Designing a minibinder against a Bacteroidota acyl carrier protein

The target was acyl carrier protein from Bacteroidota.

Target sequence: MEMQDFIEKFAFQLEDQNIEINAETNYVQSEFWDSLTAMVVKVMIEDEYGFDIPIDKLNGFISIESLFNYIEENKK

Starting binder sequence: SIRELVKKLAAGEQDQEDLKELIEIMQDPEGVKELIDIVDEILEEEGDEMSSREIRRLYRFREVLLTYKRRLSQ

The two are predicted to dock like this:
């Protein structure tokens, strides 16, 4: 999976499809990030990568890139 | 209460402890079923008092719950 594909899938989960995000986006600190959005993104990651990321971990990354790199290192 | 947790989620007012409690409930099929029933009850009983955004968020949460229900039955 390419990082750009992940970014696009991530963006698709957001309530507002017009929000611009990129590899450097600190999504955890963004106004769009809340408990429901976290659950929705968690579901997407499991569906796309077969990896059940803990919610506490998902809420701890500093950027979309760091999340992606973690998924790539831990997917089975 | 579980009903209040779901209402906070719809309003975007949940804190970290509320989120952890919801995730724990969602780990077992009976918990998922209870949450789906609660979402449906809120929509039926209080839907007229809720914003369009809150209603959409409850439906979105309901879709997450259906995904958990499916996965737990596997």
């Amino acid at each position: 999976m390419e990082m750009q594909d992940f970014i696009e899938k991530f963006a698709f989960q957001l309530e507002d499809q017009n929000i611009e995000i990129n590899a450097e986006t600190n999504y955890v600190q963004s106004e769009f990030w809340d408990s429901l959005t976290a659950m929705v993104v968690k579901v997407m990651i499991e569906d796309e990568y077969g990896f059940d990321i803990p919610i506490d971990k998902l809420n701890g990354f500093i950027s979309i890139e760091s999340l992606f790199n973690y998924i790539e290192e831990n997917k089975k | 209460s579980i009903r209040e947790l779901v209402k906070k989620l719809a309003a975007g007012e949940q804190d970290q402890e509320d989120l952890k409690e919801l995730i724990e409930i969602m780990q077992d099929p009976e918990g998922v079923k209870e949450l789906i029933d609660i979402v449906d009850e809120i929509l039926e009983e209080e839907g007229d008092e809720m914003s369009s955004r809150e209603i959409r968020r409850l439906y979105r949460f309901r879709e997450v719950l259906l995904t958990y229900k499916r996965r737990l039955s596997q």

All structures and binding effects described here were computed with a model, and none was measured.

Round 1 changed Val64 to Ile in the binder's fourth helix. Introduced into the starting design, it produced a predicted gain in binding. Valine had rested against target Val40, and isoleucine also reached target Met39. The extra carbon probably filled this hydrophobic patch better, although binder Arg60 and Thr67 each lost a contact. The variant became the incumbent, the design to beat.

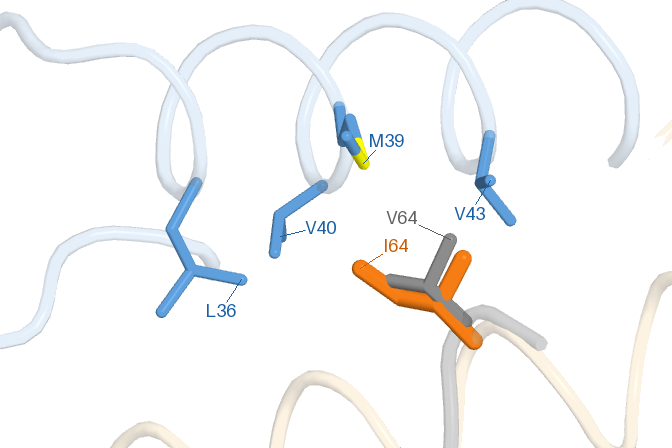
Val64 to Ile near target Leu36, Met39, Val40 and Val43, with the old side chain gray, the new one orange and target residues blue. The close-ups each come from a single predicted structure, whose polar contacts are dashed; the discussion ignores those that don't recur across predictions.

Round 2 changed binder Ile64 to Pro, and the variant was predicted to lose a great deal of affinity. Proline touched target Val40 and Val43 but gave up Met39, and several other contacts shifted. Lacking a backbone amide hydrogen, it probably also disturbed the helix. Ile64 stayed.

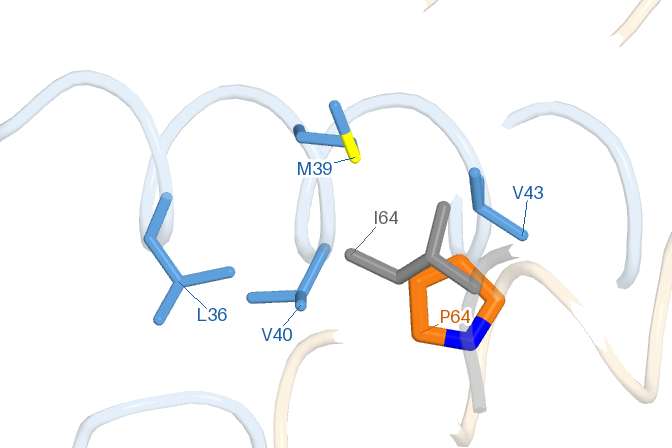
Ile64 to Pro near target Leu36, Met39, Val40 and Val43.

Round 3 changed Gln16 to Tyr in the binder's second helix. Swapped into the incumbent, it left modelled binding about the same. Glutamine had only grazed target Asp56 and Asn59, whereas the ring lay against both. Covering these polar residues apparently offered little, and Gln16 was kept.

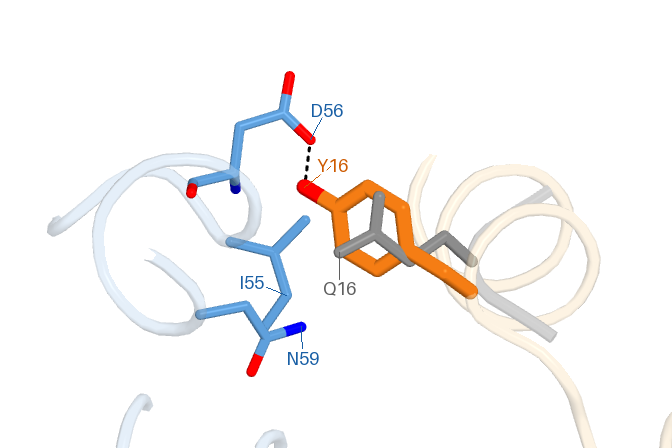
Gln16 to Tyr beside target Ile55, Asp56 and Asn59.

Round 4 combined Gln16 to Asn with Ile23 to Thr, both in the second helix. Predicted binding afterward was weaker. The shorter asparagine fell out of reach of target Asp56 and Asn59, while position 23 traded a faint contact with target Lys42 for faint ones with Met39 and Ile55. Polar threonine may have suited those greasy neighbours poorly, but either replacement could have been responsible, and both were dropped.

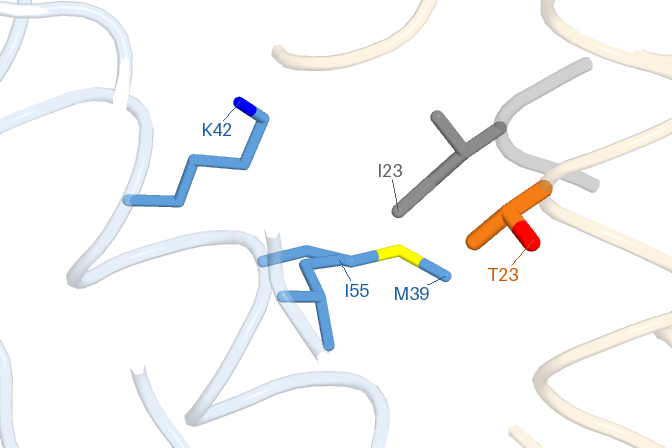
Ile23 to Thr with target Met39, Lys42 and Ile55.

Round 5 introduced Arg57 to Ala into the incumbent's fourth helix and produced a large predicted loss in binding. Arginine had formed salt bridges with target Glu15 and Asp34 and leaned on Leu36, which alanine merely brushed. Binder Arg53 also lost its bridge to target Glu15. Binder Arg60 picked one up, but this apparently could not replace a side chain that paired with both acids. Arg57 stayed.

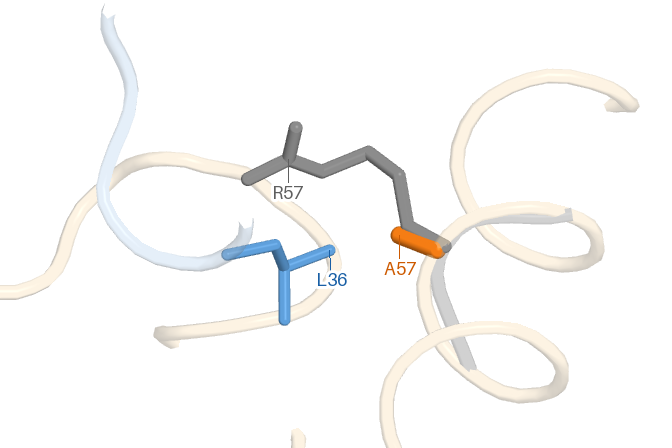
Arg57 to Ala near target Leu36, with the old binder laid onto the new pose.

Round 6 changed binder Ile23 to Leu, and this variant was predicted to gain affinity. Where isoleucine had skimmed target Lys42, leucine settled against target Met39 and Ile55, though binder Leu22 lost its own contact with that methionine. The two side chains are the same size, so the benefit probably came from shape, as leucine branches farther from the backbone. Leu23 joined Ile64 in the incumbent.

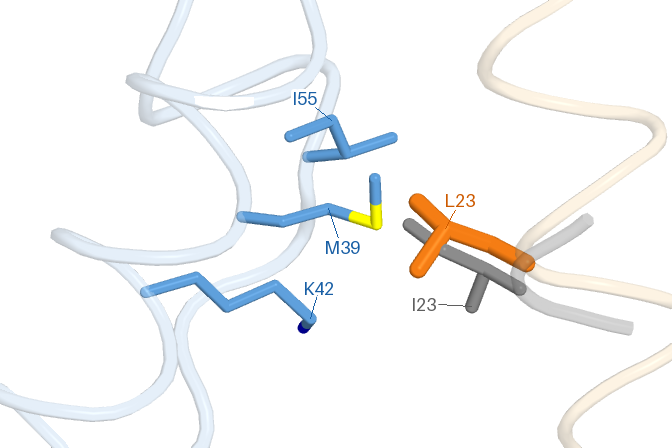
Ile23 to Leu with target Met39, Lys42 and Ile55.

Round 7 swapped Gln16 to Glu into the incumbent, which impaired modelled binding. A neutral amide in light contact with target Asp56 and Asn59 became a negative charge close to that aspartate. Repulsion was the likely cause, and the replacement was discarded.

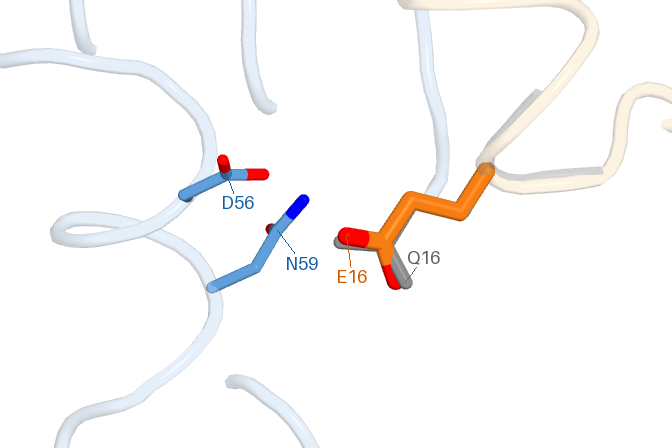
Gln16 to Glu beside target Asp56 and Asn59.

Round 8 changed Gln14 to Met in the loop between the binder's first two helices. Binding afterward was predicted to be weaker. Methionine still lay against target Ser35 but lacked glutamine's hydrogen bond to it, and the salt bridge from binder Lys20 to target Asp56 also disappeared. Those polar losses plausibly explained the result, and Gln14 remained.

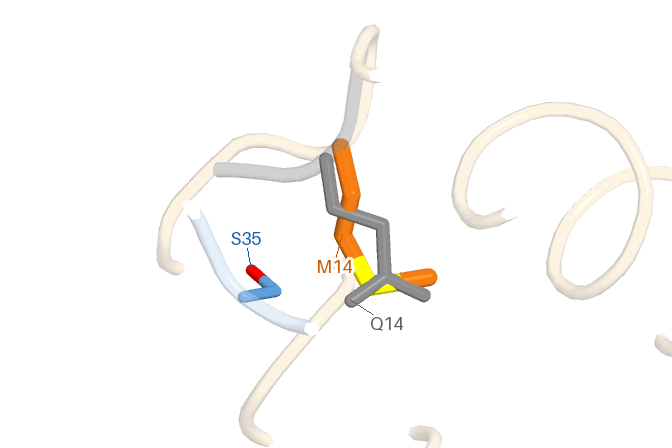
Gln14 to Met next to target Ser35.

Round 9 introduced Leu19 to Val into the incumbent's second helix, producing a large loss in computed binding. Leucine had spanned target Ser35, Met39 and Ile55, but valine reached only the serine. Binder Leu9 and Lys20 lost contacts too, despite some gains along the fourth helix. Valine was probably too short here, and it is also less comfortable in a helix. Leu19 stayed.

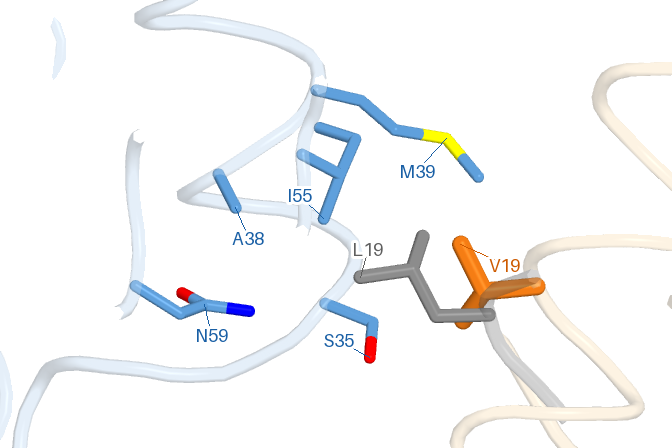
Leu19 to Val among target Ser35, Ala38, Met39, Ile55 and Asn59.

Round 10 changed Phe61 to His in the binder's fourth helix, and the variant was expected to lose much of its affinity. Phenylalanine had pressed against target Met39, while histidine made only glancing contact with Leu36 and Met39. A smaller, more polar ring seemed a poor partner for these hydrophobic residues, and it was not kept.

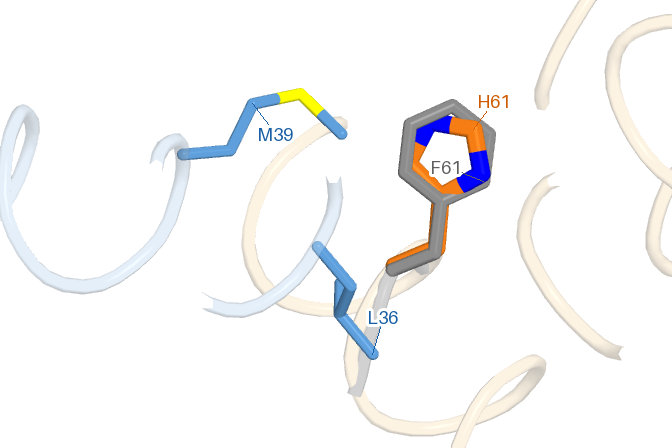
Phe61 to His near target Leu36 and Met39.

Round 11 paired Arg53 to His with Tyr68 to Phe in the fourth helix. Swapped into the incumbent, they severely impaired predicted binding. Histidine lost the salt bridge to target Glu15, and binder Arg57 lost its bridge to the same acid. Phenylalanine sat against target Val43, which tyrosine had only grazed along with Lys42. The missing charge pairs were the likelier cause, though neither replacement was tested alone. Both were dropped.

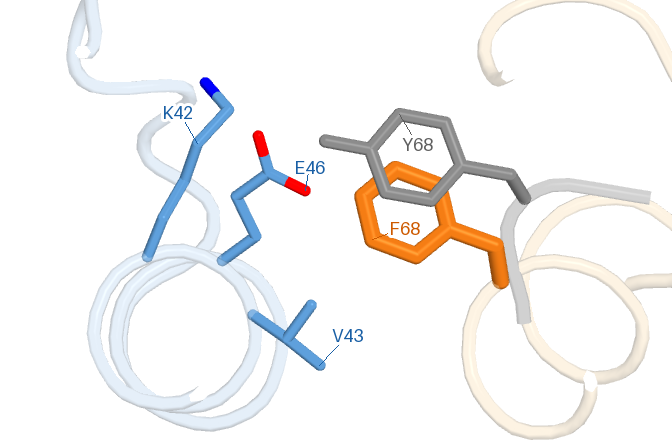
Tyr68 to Phe beside target Lys42, Val43 and Glu46.

Round 12 combined Phe61 to Asp with Arg71 to Glu in the same binder helix. Modelled binding afterward was far weaker. Phenylalanine had covered target Met39, and arginine had bridged target Glu46 and Asp47 while hydrogen bonding to the Val43 backbone. The variant could not be placed reliably on the target, so its contacts were unknown. Acids facing a hydrophobic patch and an acidic one were plausible liabilities, and the incumbent stood.

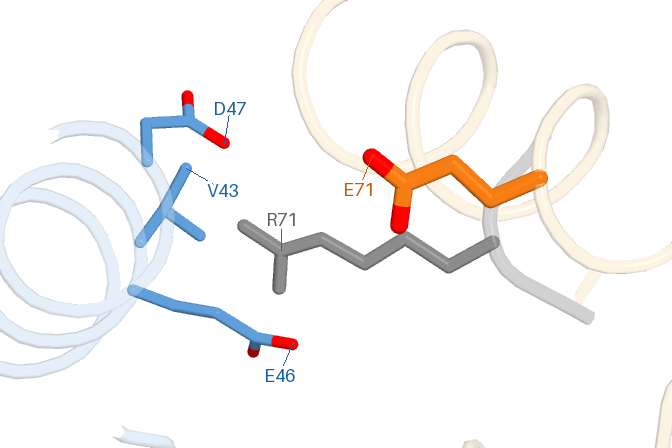
Arg71 to Glu near target Val43, Glu46 and Asp47, with the variant laid onto the earlier design's pose.

Round 13 introduced Leu23 to Val into the incumbent and produced a large predicted loss. Valine held on to target Ile55 but not Met39. Binder Leu9 also came away from that methionine, while binder Leu22 regained it. Together with the isoleucine and threonine variants, this suggested that side chains branching next to the backbone lacked the necessary reach. Leu23 stayed.

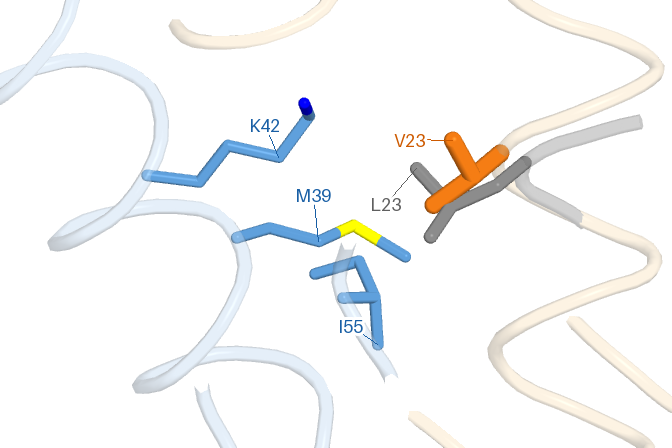
Leu23 to Val with target Met39, Lys42 and Ile55.

Round 14 changed binder Phe61 to Val, and the variant was predicted to lose affinity. Valine contacted target Leu36 in place of Met39. The penalty was milder than with histidine, suggesting that staying hydrophobic helped but did not make up for the missing ring. Phe61 was retained.

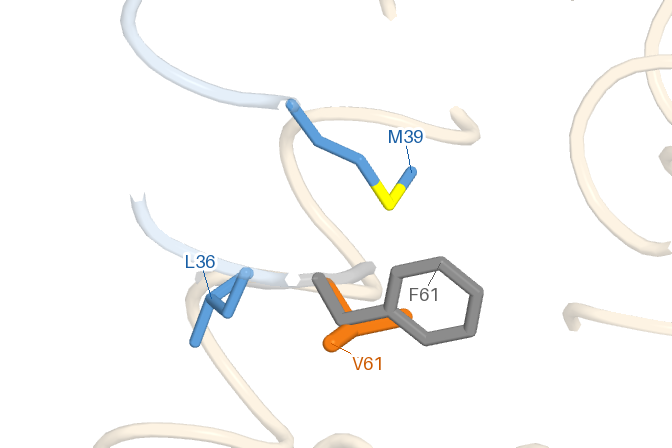
Phe61 to Val near target Leu36 and Met39.

Round 15 swapped Arg60 to Tyr into the incumbent's fourth helix, which sharply impaired computed binding. Arginine had hydrogen bonded to target Gln13 and lain across Leu36 and Val40, and tyrosine kept only the Leu36 contact. The rigid ring probably could not follow the path of the long, flexible arginine, which stayed.

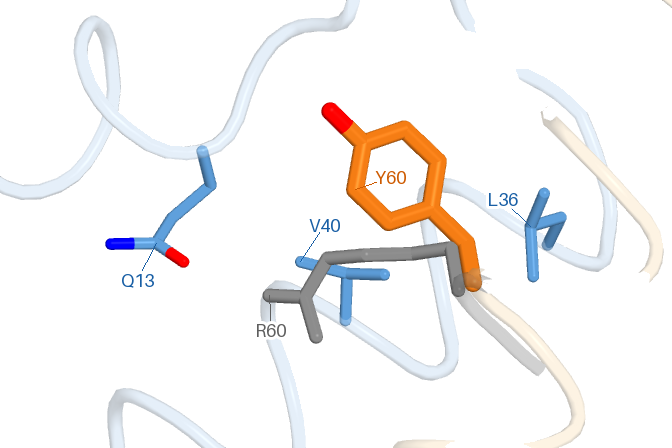
Arg60 to Tyr among target Gln13, Leu36 and Val40.

Round 16 combined Glu4 to Thr in the binder's first helix with Gln14 to Ala in the loop. Predicted binding afterward was stronger. Position 4 had no lasting target contact in either form. Alanine hydrogen bonded to target Ser35 through its backbone, replacing glutamine's bond and packing there. Binder Gln16 gained a hydrogen bond to target Asp56 and binder Leu22 returned to target Met39, while binder Arg60 left target Leu36. Unlike methionine, alanine preserved a polar link to the serine and may have let the loop settle, but the credit could not be divided. Both replacements entered the incumbent.

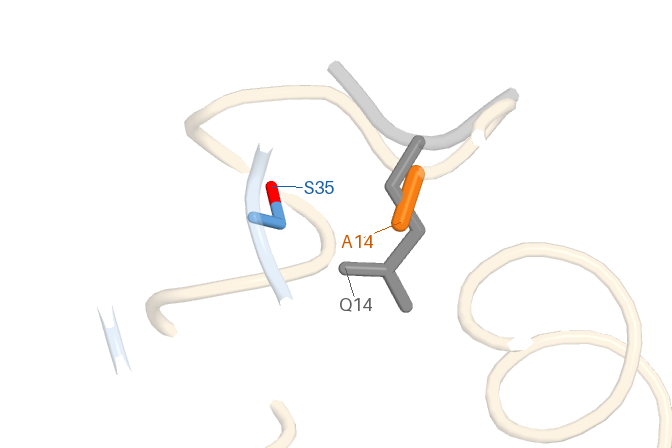
Gln14 to Ala next to target Ser35.

Round 17 introduced Arg57 to Met and Ile64 to Ala into the incumbent, producing a large loss in modelled binding. Methionine still touched target Glu15 and Leu36 but could not form the salt bridges to Glu15 and Asp34. Isoleucine had covered target Met39, Val40 and Val43, and alanine reached only the last. Binder Arg71 lost both its salt bridges as well. Lost charge pairing and lost packing may each have contributed, and neither replacement was kept.

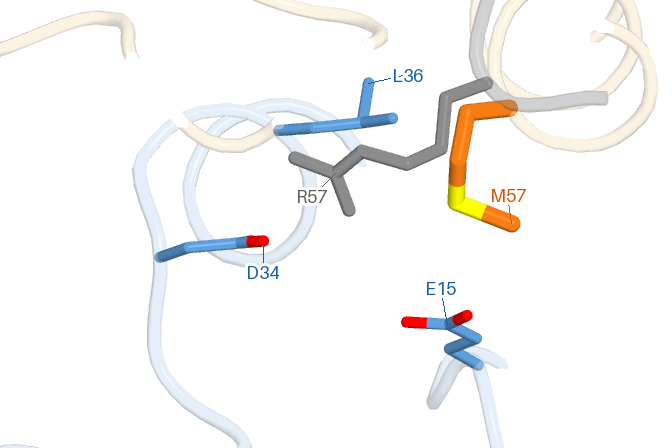
Arg57 to Met near target Glu15, Asp34 and Leu36.

Round 18 paired binder Leu19 to Glu with Lys33 to Asp in the third helix. The variant was predicted to keep roughly the incumbent's affinity. Glutamate gave up target Met39 but still lay against Ser35 and Ile55, and it added hydrogen bonds to Ser35 and Asn59. Binder Gln16 and Met26 each lost a contact, and position 33 had no stable one before or after. Glutamate's reach and new bonds may have compensated in a way valine could not, although the second replacement clouded the comparison. The incumbent was unchanged.

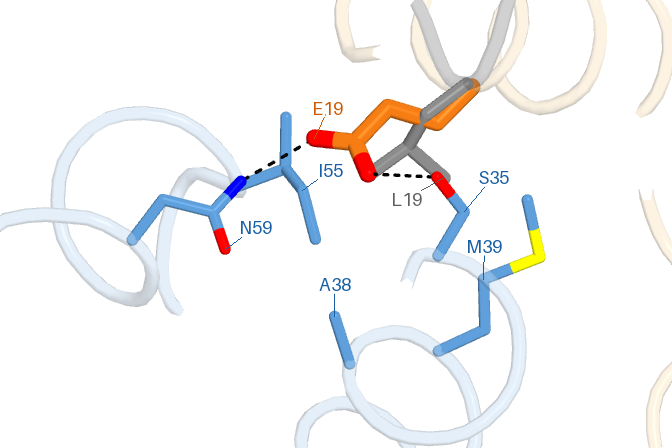
Leu19 to Glu among target Ser35, Ala38, Met39, Ile55 and Asn59.

Round 19 changed binder Arg71 to Val, and binding afterward was predicted to be weaker. Arginine had paired with target Glu46 and Asp47, whereas the short, uncharged valine found no consistent partner. The lost salt bridges were the likely reason, and Arg71 stayed.

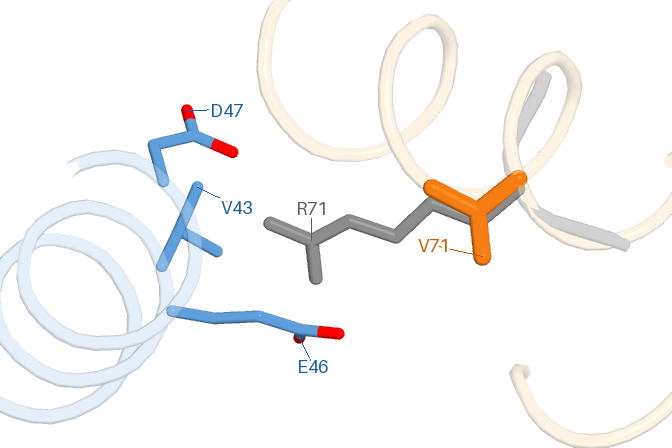
Arg71 to Val near target Val43, Glu46 and Asp47.

The best design overall carried Glu4 to Thr, Gln14 to Ala, Ile23 to Leu and Val64 to Ile. It was predicted to bind far better than the start, with a confidently modelled interface.

Final binder sequence: SIRTLVKKLAAGEADQEDLKELLEIMQDPEGVKELIDIVDEILEEEGDEMSSREIRRLYRFREILLTYKRRLSQ

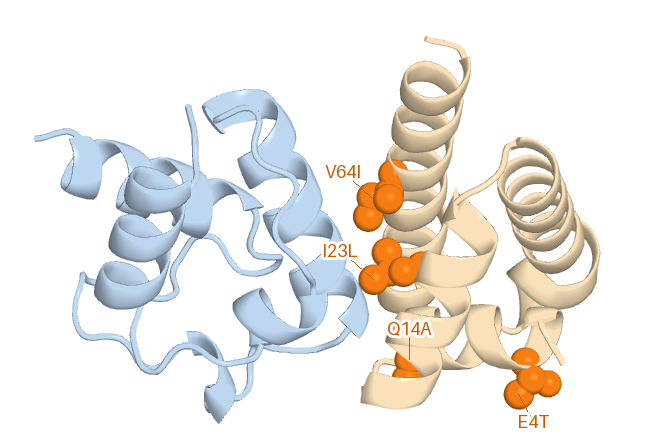
The whole final complex, with the target pale blue, the binder pale orange and the side chains that differ from the start shown as orange spheres.

The predictions favored a hydrophobic centre built around target Met39 and extending to Leu36, Val40, Val43 and Ile55. On the binder, that meant leucine at 23, phenylalanine at 61 and isoleucine at 64, supported by Leu9, Leu22 and Met26. Binder position 19 seemed to need enough length to reach target Ile55, which leucine supplied, as did glutamate in one paired variant.

Around that centre, they favored arginines facing the target's acids: binder Arg53 at target Glu15, binder Arg57 at target Glu15 and Asp34, and binder Arg71 at target Glu46 and Asp47. They also favored binder Arg60 bonding to target Gln13, a hydrogen bond from binder position 14 to target Ser35, and a neutral glutamine or tyrosine at binder position 16. The things to avoid in the binder were valine at 19 or 23, a smaller or polar residue at 61, proline at 64, removal of the interface arginines, and a negative charge at 16 beside target Asp56.